# Design review of an antibody Fv against an HMA domain-containing protein

The target was an HMA domain-containing protein from a Planctomycetota bacterium.

Target sequence: MLRYAVSNLGPETSQGNQEKLLAALRTVEGIKDISLTPAQKEITFNINGPEPKVKVLHAACATAGFTLGNRM

Starting Fv: VH: EVQLVQSGAEVKKPGESLKISCKGSGYTFTDFPIGWVRQMPGKGLEWMGFINPQNSETNYAPSFQGQVTISADKSISTAYLQWSSLKASDTAMYYCARQLALVQLYVLLSWGQGTLVTVSS VL: DIQMTQSPSSLSASVGDRVTITCRASQSISSNLAWYQQKPGKAPKLLIYARGQRYSGVPSRFSGSGSGTDFTLTISSLQPEDFATYYCQQSRTLPLTFGQGTKVEIK

A model of the two together, with the target as the first chain:
Amino acid sequence: MLRYAVSNLGPETSQGNQEKLLAALRTVEGIKDISLTPAQKEITFNINGPEPKVKVLHAACATAGFTLGNRM
Amino acid sequence: EVQLVQSGAEVKKPGESLKISCKGSGYTFTDFPIGWVRQMPGKGLEWMGFINPQNSETNYAPSFQGQVTISADKSISTAYLQWSSLKASDTAMYYCARQLALVQLYVLLSWGQGTLVTVSS
Amino acid sequence: DIQMTQSPSSLSASVGDRVTITCRASQSISSNLAWYQQKPGKAPKLLIYARGQRYSGVPSRFSGSGSGTDFTLTISSLQPEDFATYYCQQSRTLPLTFGQGTKVEIK
Repeated sequence: MLRYAVSNLGPETSQGNQEKLLAALRTVEGIKDISLTPAQKEITFNINGPEPKVKVLHAACATAGFTLGNRM
Repeated sequence: EVQLVQSGAEVKKPGESLKISCKGSGYTFTDFPIGWVRQMPGKGLEWMGFINPQNSETNYAPSFQGQVTISADKSISTAYLQWSSLKASDTAMYYCARQLALVQLYVLLSWGQGTLVTVSS
Repeated sequence: DIQMTQSPSSLSASVGDRVTITCRASQSISSNLAWYQQKPGKAPKLLIYARGQRYSGVPSRFSGSGSGTDFTLTISSLQPEDFATYYCQQSRTLPLTFGQGTKVEIK
């Protein structure tokens, strides 16, 4: 299981904006079981193929208006 | 629960104007565009366009540009589809949908129940 | 505009059958394809987006595959409630375009 910070994800993030982030991340090849934890300002997922590059994950988050941070 | 509730069925004559509505609830209305889809009797689905309620920006399919007006009133979480002069060929079911509009990811997530518009002389 | 062509236009199958529906795009749409189910007299429902991602509440018997121009919706074990018309939709560029539909009838 991989874990990344998302700096502008938080308890105040609307359900709609969380739905956008989830949908964007679901377009990324090689990951599954995506979970958003706004209280911790993090995302988690499992690998089911080649591990995606950080640049790809960052771009997916950005399409939904979110900024990927450091791997935890 | 996300809901889109559309206005009731309409029976009109050619040349009349019409404005139908789509009210969203159970989500933050300005987070998603509202799209409109036409389904002519016995036919498939046709995307007509969308409006982003946050800034009132619209995008129309080419065949519907200039044929209808899509608008919204975000203060009452409502989108509208409007004709200035109906034709018999406008007879169809019209759906609104909460639309995802991210770069290269355009999906119709939640749909209203539809508004049947019948235009006959 | 990107044209979407579904096949077959209709099919009949028995409860428990594996059903496949294909969708072809007139140009590459990568993995940006959605599938909708519409029952008679009802609004369409989103089943799958991004080729193979099931929307919330969609049973696991529905799956999607393909990429580029050729895509498939599979129902692994057809149920009585799956009697419906299915539409593909390219979700990559505006204007959004749908396939013409595939009607699935229960024998």

All structures and binding effects here are predictions rather than measurements, and they may be mistaken.

## The light-chain loops and their heavy-chain neighbours

The first candidate carried light-chain A50G (numbering is sequential along each chain), replacing an alanine that grazed target T27. It was a far poorer predicted binder than its parent, the starting design. The Fv could not be placed reliably on the target. So faint a contact hardly explained this, although glycine may have loosened CDR-L2.

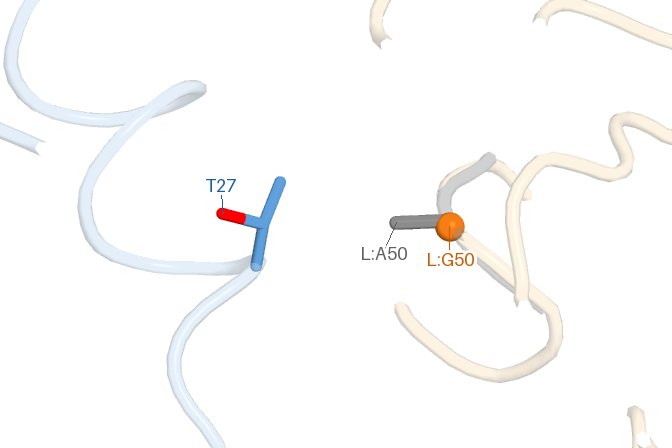
Light-chain A50G overlaid on the parent's pose, with the old side chain in gray, the new one in orange and target T27 in blue. These views use one predicted model apiece and draw its polar contacts as dashes; the text goes by what most predictions agree on, which may be fewer bonds.

Heavy-chain L105G was paired with light-chain Y49K. The leucine had rested against target A23 and T27, while the tyrosine touched target A23 and hydrogen-bonded to R26. The predicted loss was large, and no dependable pose emerged. Stripping nonpolar cover from target A23 was a plausible cause, though either mutation could have been responsible.

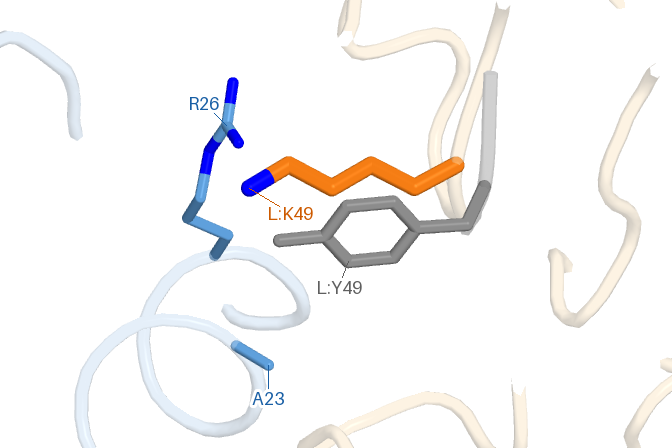
Light-chain Y49K overlaid on the parent's pose, beside target A23 and R26.

Light-chain L96I changed a CDR-L3 leucine that had no consistent contact with the target. This candidate came out ahead in the prediction and became the parent. Isoleucine made no lasting contact either, and heavy-chain L100 lost its packing against target K20, so the contacts did not account for the gain.

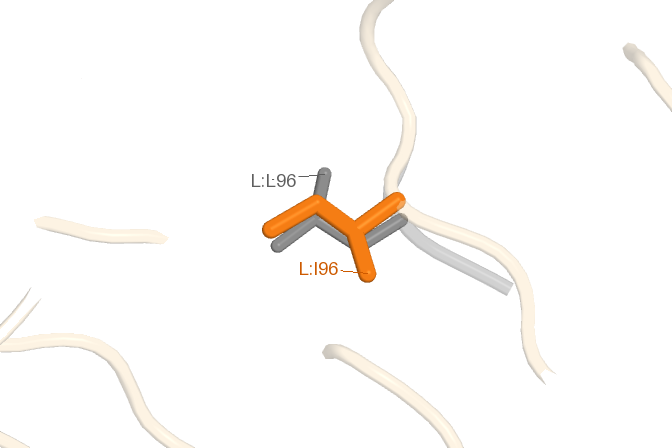
Light-chain L96I, with no target residue near enough to show.

Heavy-chain N52D and light-chain G52K replaced two residues that did not steadily engage the target. Together they were predicted to strengthen binding, and both were carried forward. The aspartate remained unengaged, while the lysine formed a salt bridge with target E29, already the partner of light-chain R51. Extra positive charge near this acidic loop residue may have helped, but neither mutation was tried alone.

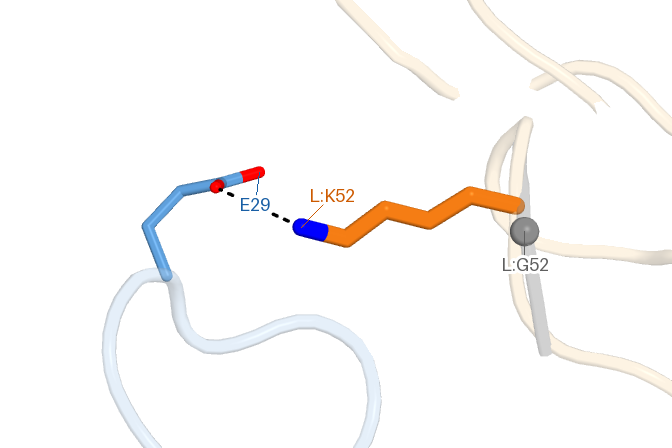
Light-chain G52K beside target E29.

## CDR-H1, CDR-H3 and the edge of the site

The next candidate combined heavy-chain D31S and L105F. The aspartate had hydrogen-bonded to target S14, lain against G16 and bonded to K20 through its own backbone; the leucine had covered target A23 and T27. The pair was predicted to bind much more weakly, with no trustworthy placement. Serine may have offered too little reach or charge, or phenylalanine too much bulk for the helix surface.

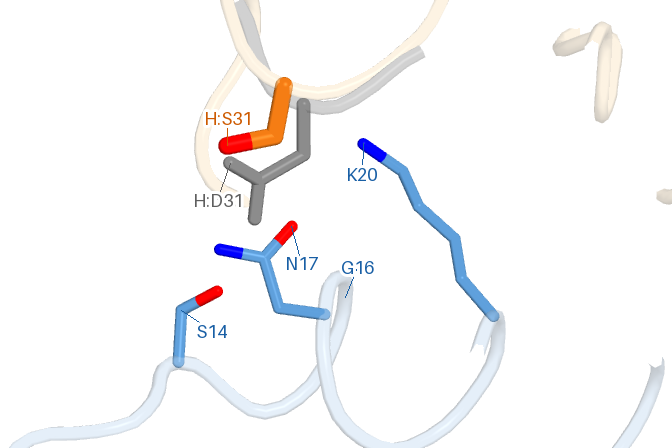
Heavy-chain D31S overlaid on the parent's pose, with target S14, G16, N17 and K20.

Heavy-chain T28I and D31E changed a threonine that brushed target S14 and the aspartate that met target S14, G16 and K20. The result was a better predicted binder, which became the parent. Isoleucine still only brushed S14. Glutamate kept the hydrogen bonds to target S14 and K20 and added one to N17, giving up the packing on G16, while heavy-chain F32 lost contact with target E19. The longer acid's reach to N17 was a likely benefit, though the isoleucine may also have contributed.

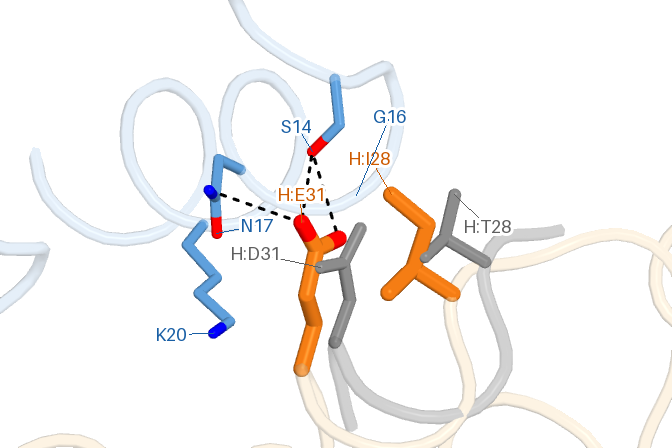
Heavy-chain D31E and T28I with target S14, G16, N17 and K20.

Heavy-chain E31D reverted the glutamate bonded to target S14, N17 and K20, and heavy-chain V103P replaced a valine with no regular target partner. Predicted binding was about level, so the parent stayed. Aspartate traded the N17 bond for its former contact with target G16, heavy-chain F32 met target E19 again, and proline skimmed target T63. The N17 bond therefore seemed dispensable, at least alongside this proline.

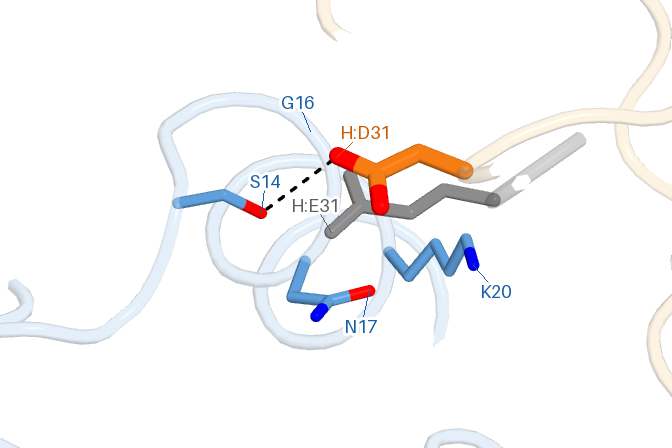
Heavy-chain E31D with target S14, G16, N17 and K20.

Heavy-chain Q104H and light-chain R92Y altered CDR-H3 and CDR-L3 residues that lacked persistent target contacts. The prediction hardly moved, and neither mutation was kept. Neither ring found a target partner, which probably explained the indifference, although heavy-chain L100 slipped off target K20.

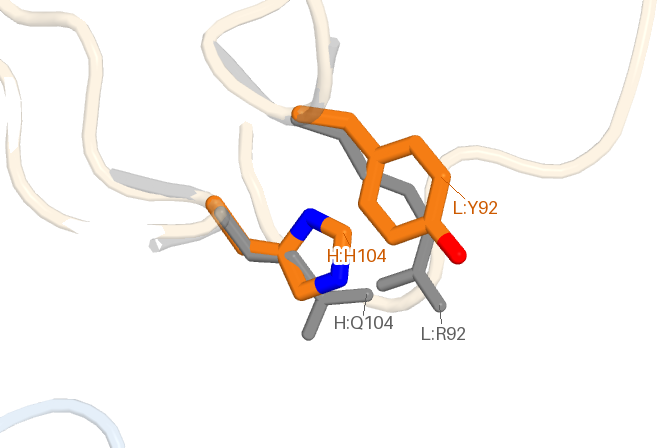
Heavy-chain Q104H and light-chain R92Y, with no target residue close enough to draw.

## Around target E19 and K20

Heavy-chain R98Q replaced the arginine that formed a salt bridge with target E19. On its own, it was predicted to weaken binding. Glutamine held no steady contact with the target. Being shorter and neutral, it could not supply the ion pair, whose loss was the most likely cause.

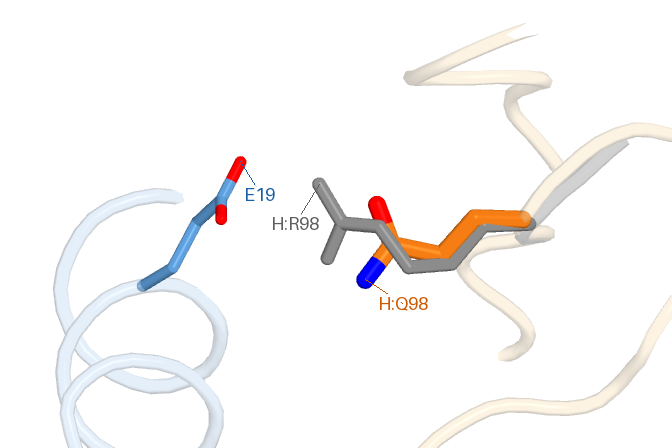
Heavy-chain R98Q near target E19.

Heavy-chain R98H changed the same partner of target E19, this time with heavy-chain V103Q at the unengaged valine. The candidate came out far behind in the prediction. Histidine did not hold E19, glutamine only grazed target T63, and the backbone-mediated hydrogen bonds from light-chain Q53 and R54 to target R26 disappeared. A short, mostly uncharged histidine was probably a poor substitute for arginine, but the deeper loss could not be assigned to one mutation.

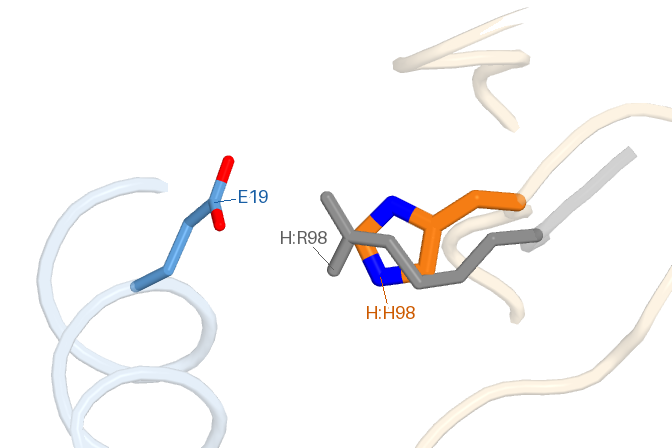
Heavy-chain R98H near target E19.

Heavy-chain L102N came with light-chain R51S. The leucine had packed against target K20 and A64, and the arginine had paired with target E29. A large predicted loss followed, leaving the binding pose uncertain. A polar amide presumably suited the alanine and the lysine's hydrocarbon stem less well, and serine could not replace the salt bridge. Their separate costs were unknown.

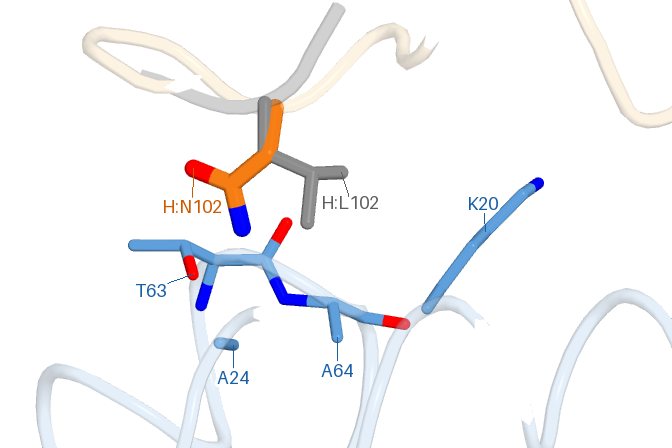
Heavy-chain L102N overlaid on the parent's pose, with target K20, A24, T63 and A64.

Heavy-chain F32D and L102F changed two residues lying against target K20, with the phenylalanine also touching target G16 and the leucine A64. This was a much poorer predicted binder, for which no reliable contacts could be read. Aspartate may have removed useful nonpolar surface and put a negative charge near target E19, while the new ring may have crowded the leucine's site.

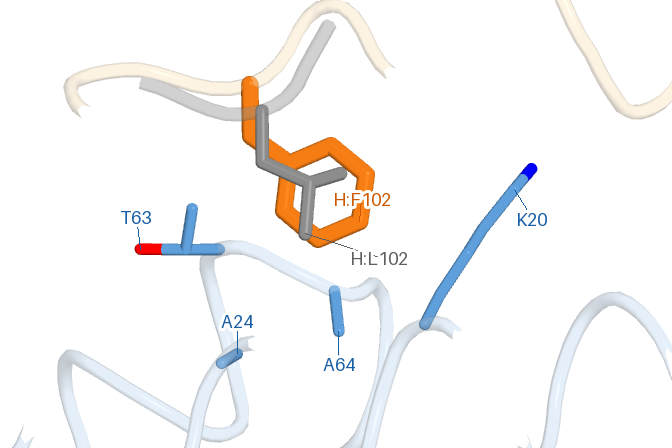
Heavy-chain L102F with target K20, A24, T63 and A64.

Heavy-chain L109K replaced a leucine that only just reached target E19. The mutation was predicted to weaken binding greatly. Lysine nevertheless packed against E19 and formed a salt bridge with it, and the bridge from light-chain K52 to target E29, absent in the parent, returned. Meanwhile light-chain Y55 lost its hydrogen bond to E19, and heavy-chain L100 left target K20. Disturbing these neighbours, or putting another positive charge near heavy-chain R98, may have cost more than the ion pairs repaid.

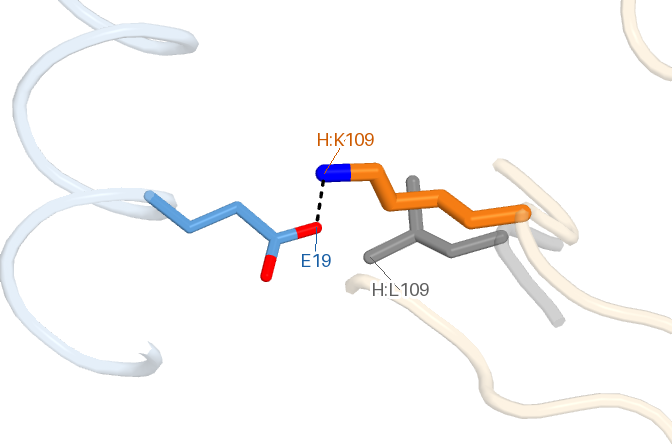
Heavy-chain L109K beside target E19.

## CDR-L2 and target R26

Light-chain Q53M and R54Y changed two partners of target R26. The glutamine had packed against it and hydrogen-bonded to its side chain and backbone, whereas light-chain R54 had bonded through its own backbone. The candidate was predicted to bind more weakly. Tyrosine preserved that backbone bond, but methionine scarcely reached R26. Target E19 also lost its bond to light-chain Y55 and regained contact with heavy-chain F32. Removal of the glutamine's polar amide was a reasonable, though unisolated, explanation.

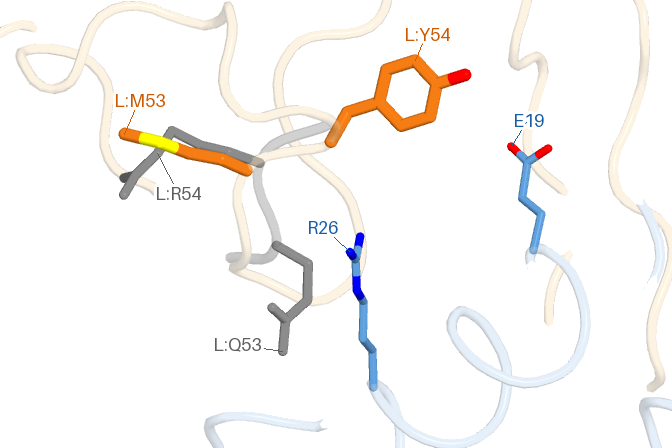
Light-chain Q53M and R54Y with target E19 and R26.

## Heavy-chain loops against the target helices

Heavy-chain V103P was next tried alone, at the valine with no stable target contact. It came out about even in the prediction and was not adopted. Proline lightly touched target T63, and heavy-chain L100 lost its contact with target K20. The position seemed peripheral enough to accept either residue.

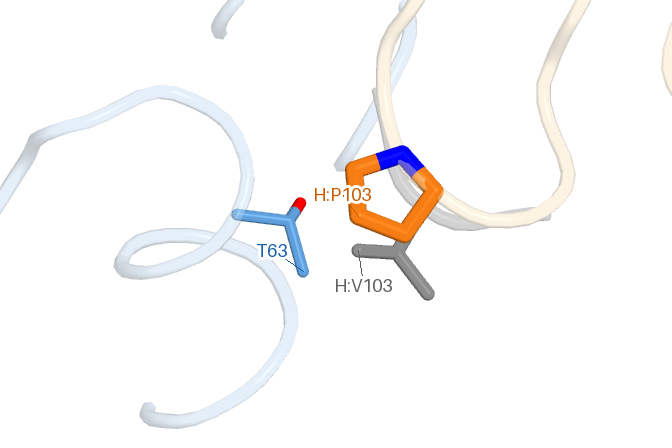
Heavy-chain V103P near target T63.

Heavy-chain F32P and R98K replaced the ring over target G16 and K20 and the arginine paired with target E19. The combination brought a large predicted loss, and its placement on the target was unresolved. Proline may have distorted CDR-H1 as well as removing the ring. Whether lysine alone could stand in for arginine remained open.

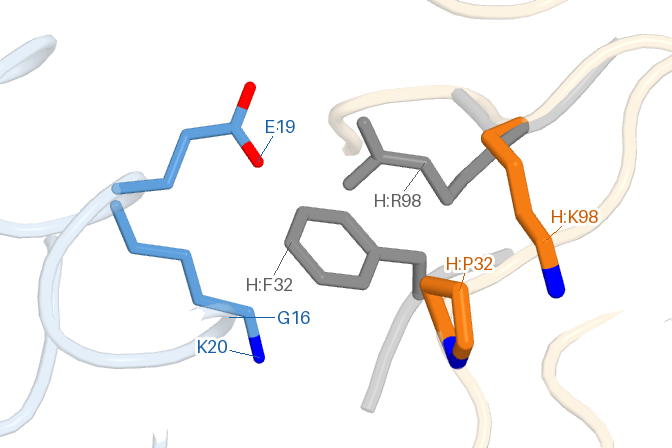
Heavy-chain F32P and R98K overlaid on the parent's pose, with target G16, E19 and K20.

Heavy-chain L102P and L109P exchanged one leucine that sat against target K20 and A64 and another that brushed target E19. The Fv was predicted to bind far more weakly. Both prolines retained those contacts, with heavy-chain P102 adding target T63, and light-chain A50 settled against target T27. However, heavy-chain L100 lost target K20 and light-chain Y55 lost its bond to target E19. Two prolines may have strained CDR-H3 in a way that extra packing could not offset.

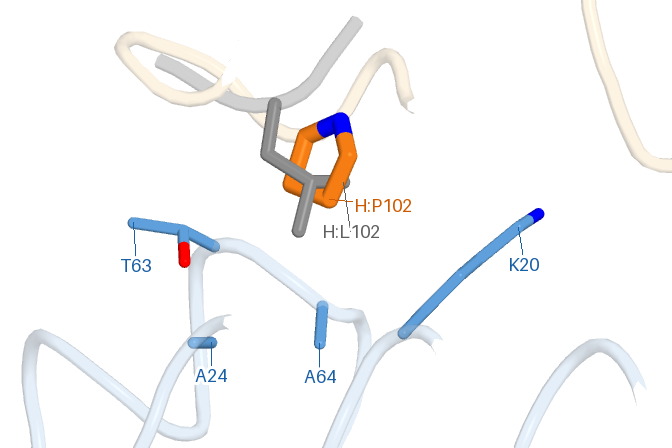
Heavy-chain L102P with target K20, A24, T63 and A64.

Heavy-chain I28L and F32I altered the isoleucine grazing target S14 and the phenylalanine covering target G16 and K20. In the prediction, this candidate fell far behind the parent. Leucine had no lasting target contact, and the new isoleucine kept K20 but missed G16. Heavy-chain L100 also lost target K20, while light-chain A50 gained packing on target T27. A branched side chain probably covered the exposed glycine less well than a flat ring, although the two mutations were not separated.

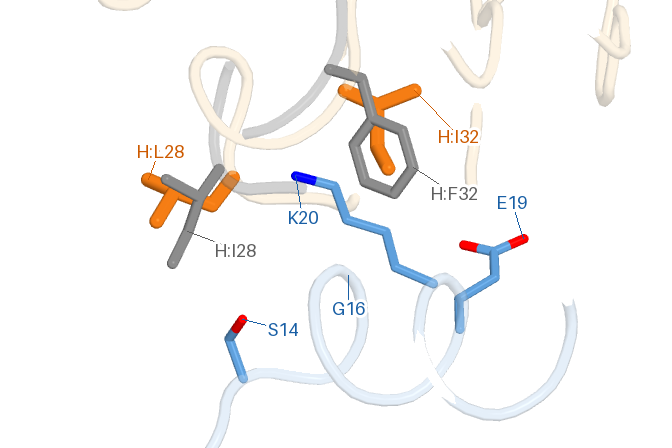
Heavy-chain F32I and I28L with target S14, G16, E19 and K20.

## The whole interface

The best design was the candidate that added heavy-chain T28I and D31E to the previously retained heavy-chain N52D and light-chain G52K and L96I. It was predicted to bind far more tightly than the starting Fv, through a confidently modelled interface.

Final Fv: VH: EVQLVQSGAEVKKPGESLKISCKGSGYIFTEFPIGWVRQMPGKGLEWMGFIDPQNSETNYAPSFQGQVTISADKSISTAYLQWSSLKASDTAMYYCARQLALVQLYVLLSWGQGTLVTVSS VL: DIQMTQSPSSLSASVGDRVTITCRASQSISSNLAWYQQKPGKAPKLLIYARKQRYSGVPSRFSGSGSGTDFTLTISSLQPEDFATYYCQQSRTLPITFGQGTKVEIK

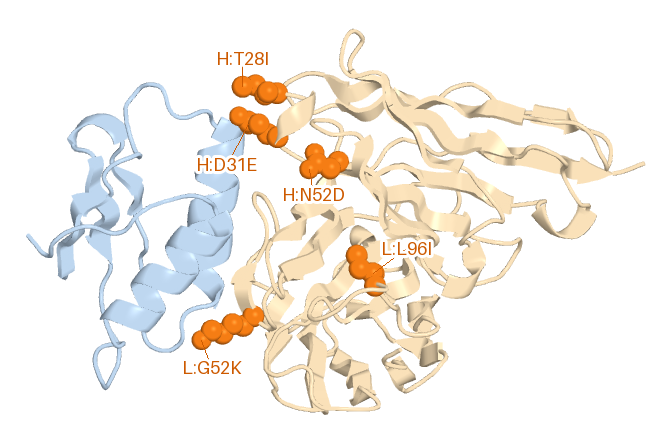
The final complex, with the target in pale blue, the binder in pale orange and the side chains that differ from the start as orange spheres.

The predictions favored nonpolar cover over the target's helices, flanked by matched polar groups. In the heavy chain, that meant an aromatic F32 over target G16 and K20, and medium-sized aliphatic side chains at L102, against target K20 and A64, and L105, against target A23 and T27. These preferences came from paired mutations and were therefore tentative. The contact between heavy-chain L100 and target K20 appeared less important.

Among the polar contacts, the clearest case was for heavy-chain R98 opposite target E19, with light-chain Y55 hydrogen-bonding to the same residue. The favored designs also had glutamate or aspartate at heavy-chain position 31 near target S14, hydrogen-bonding side chains at light-chain Y49 and Q53 around target R26, and a positive light-chain R51 facing target E29. Light-chain K52 may have assisted there, but its salt bridge was missing from the final model.

The predictions argued against glycine at light-chain position 50, removing the positive charge at heavy-chain 98, lysine at heavy-chain 109, and paired prolines at heavy-chain 102 and 109. They favored keeping the central packing and the partners of target E19 and R26 intact while varying residues around the rim.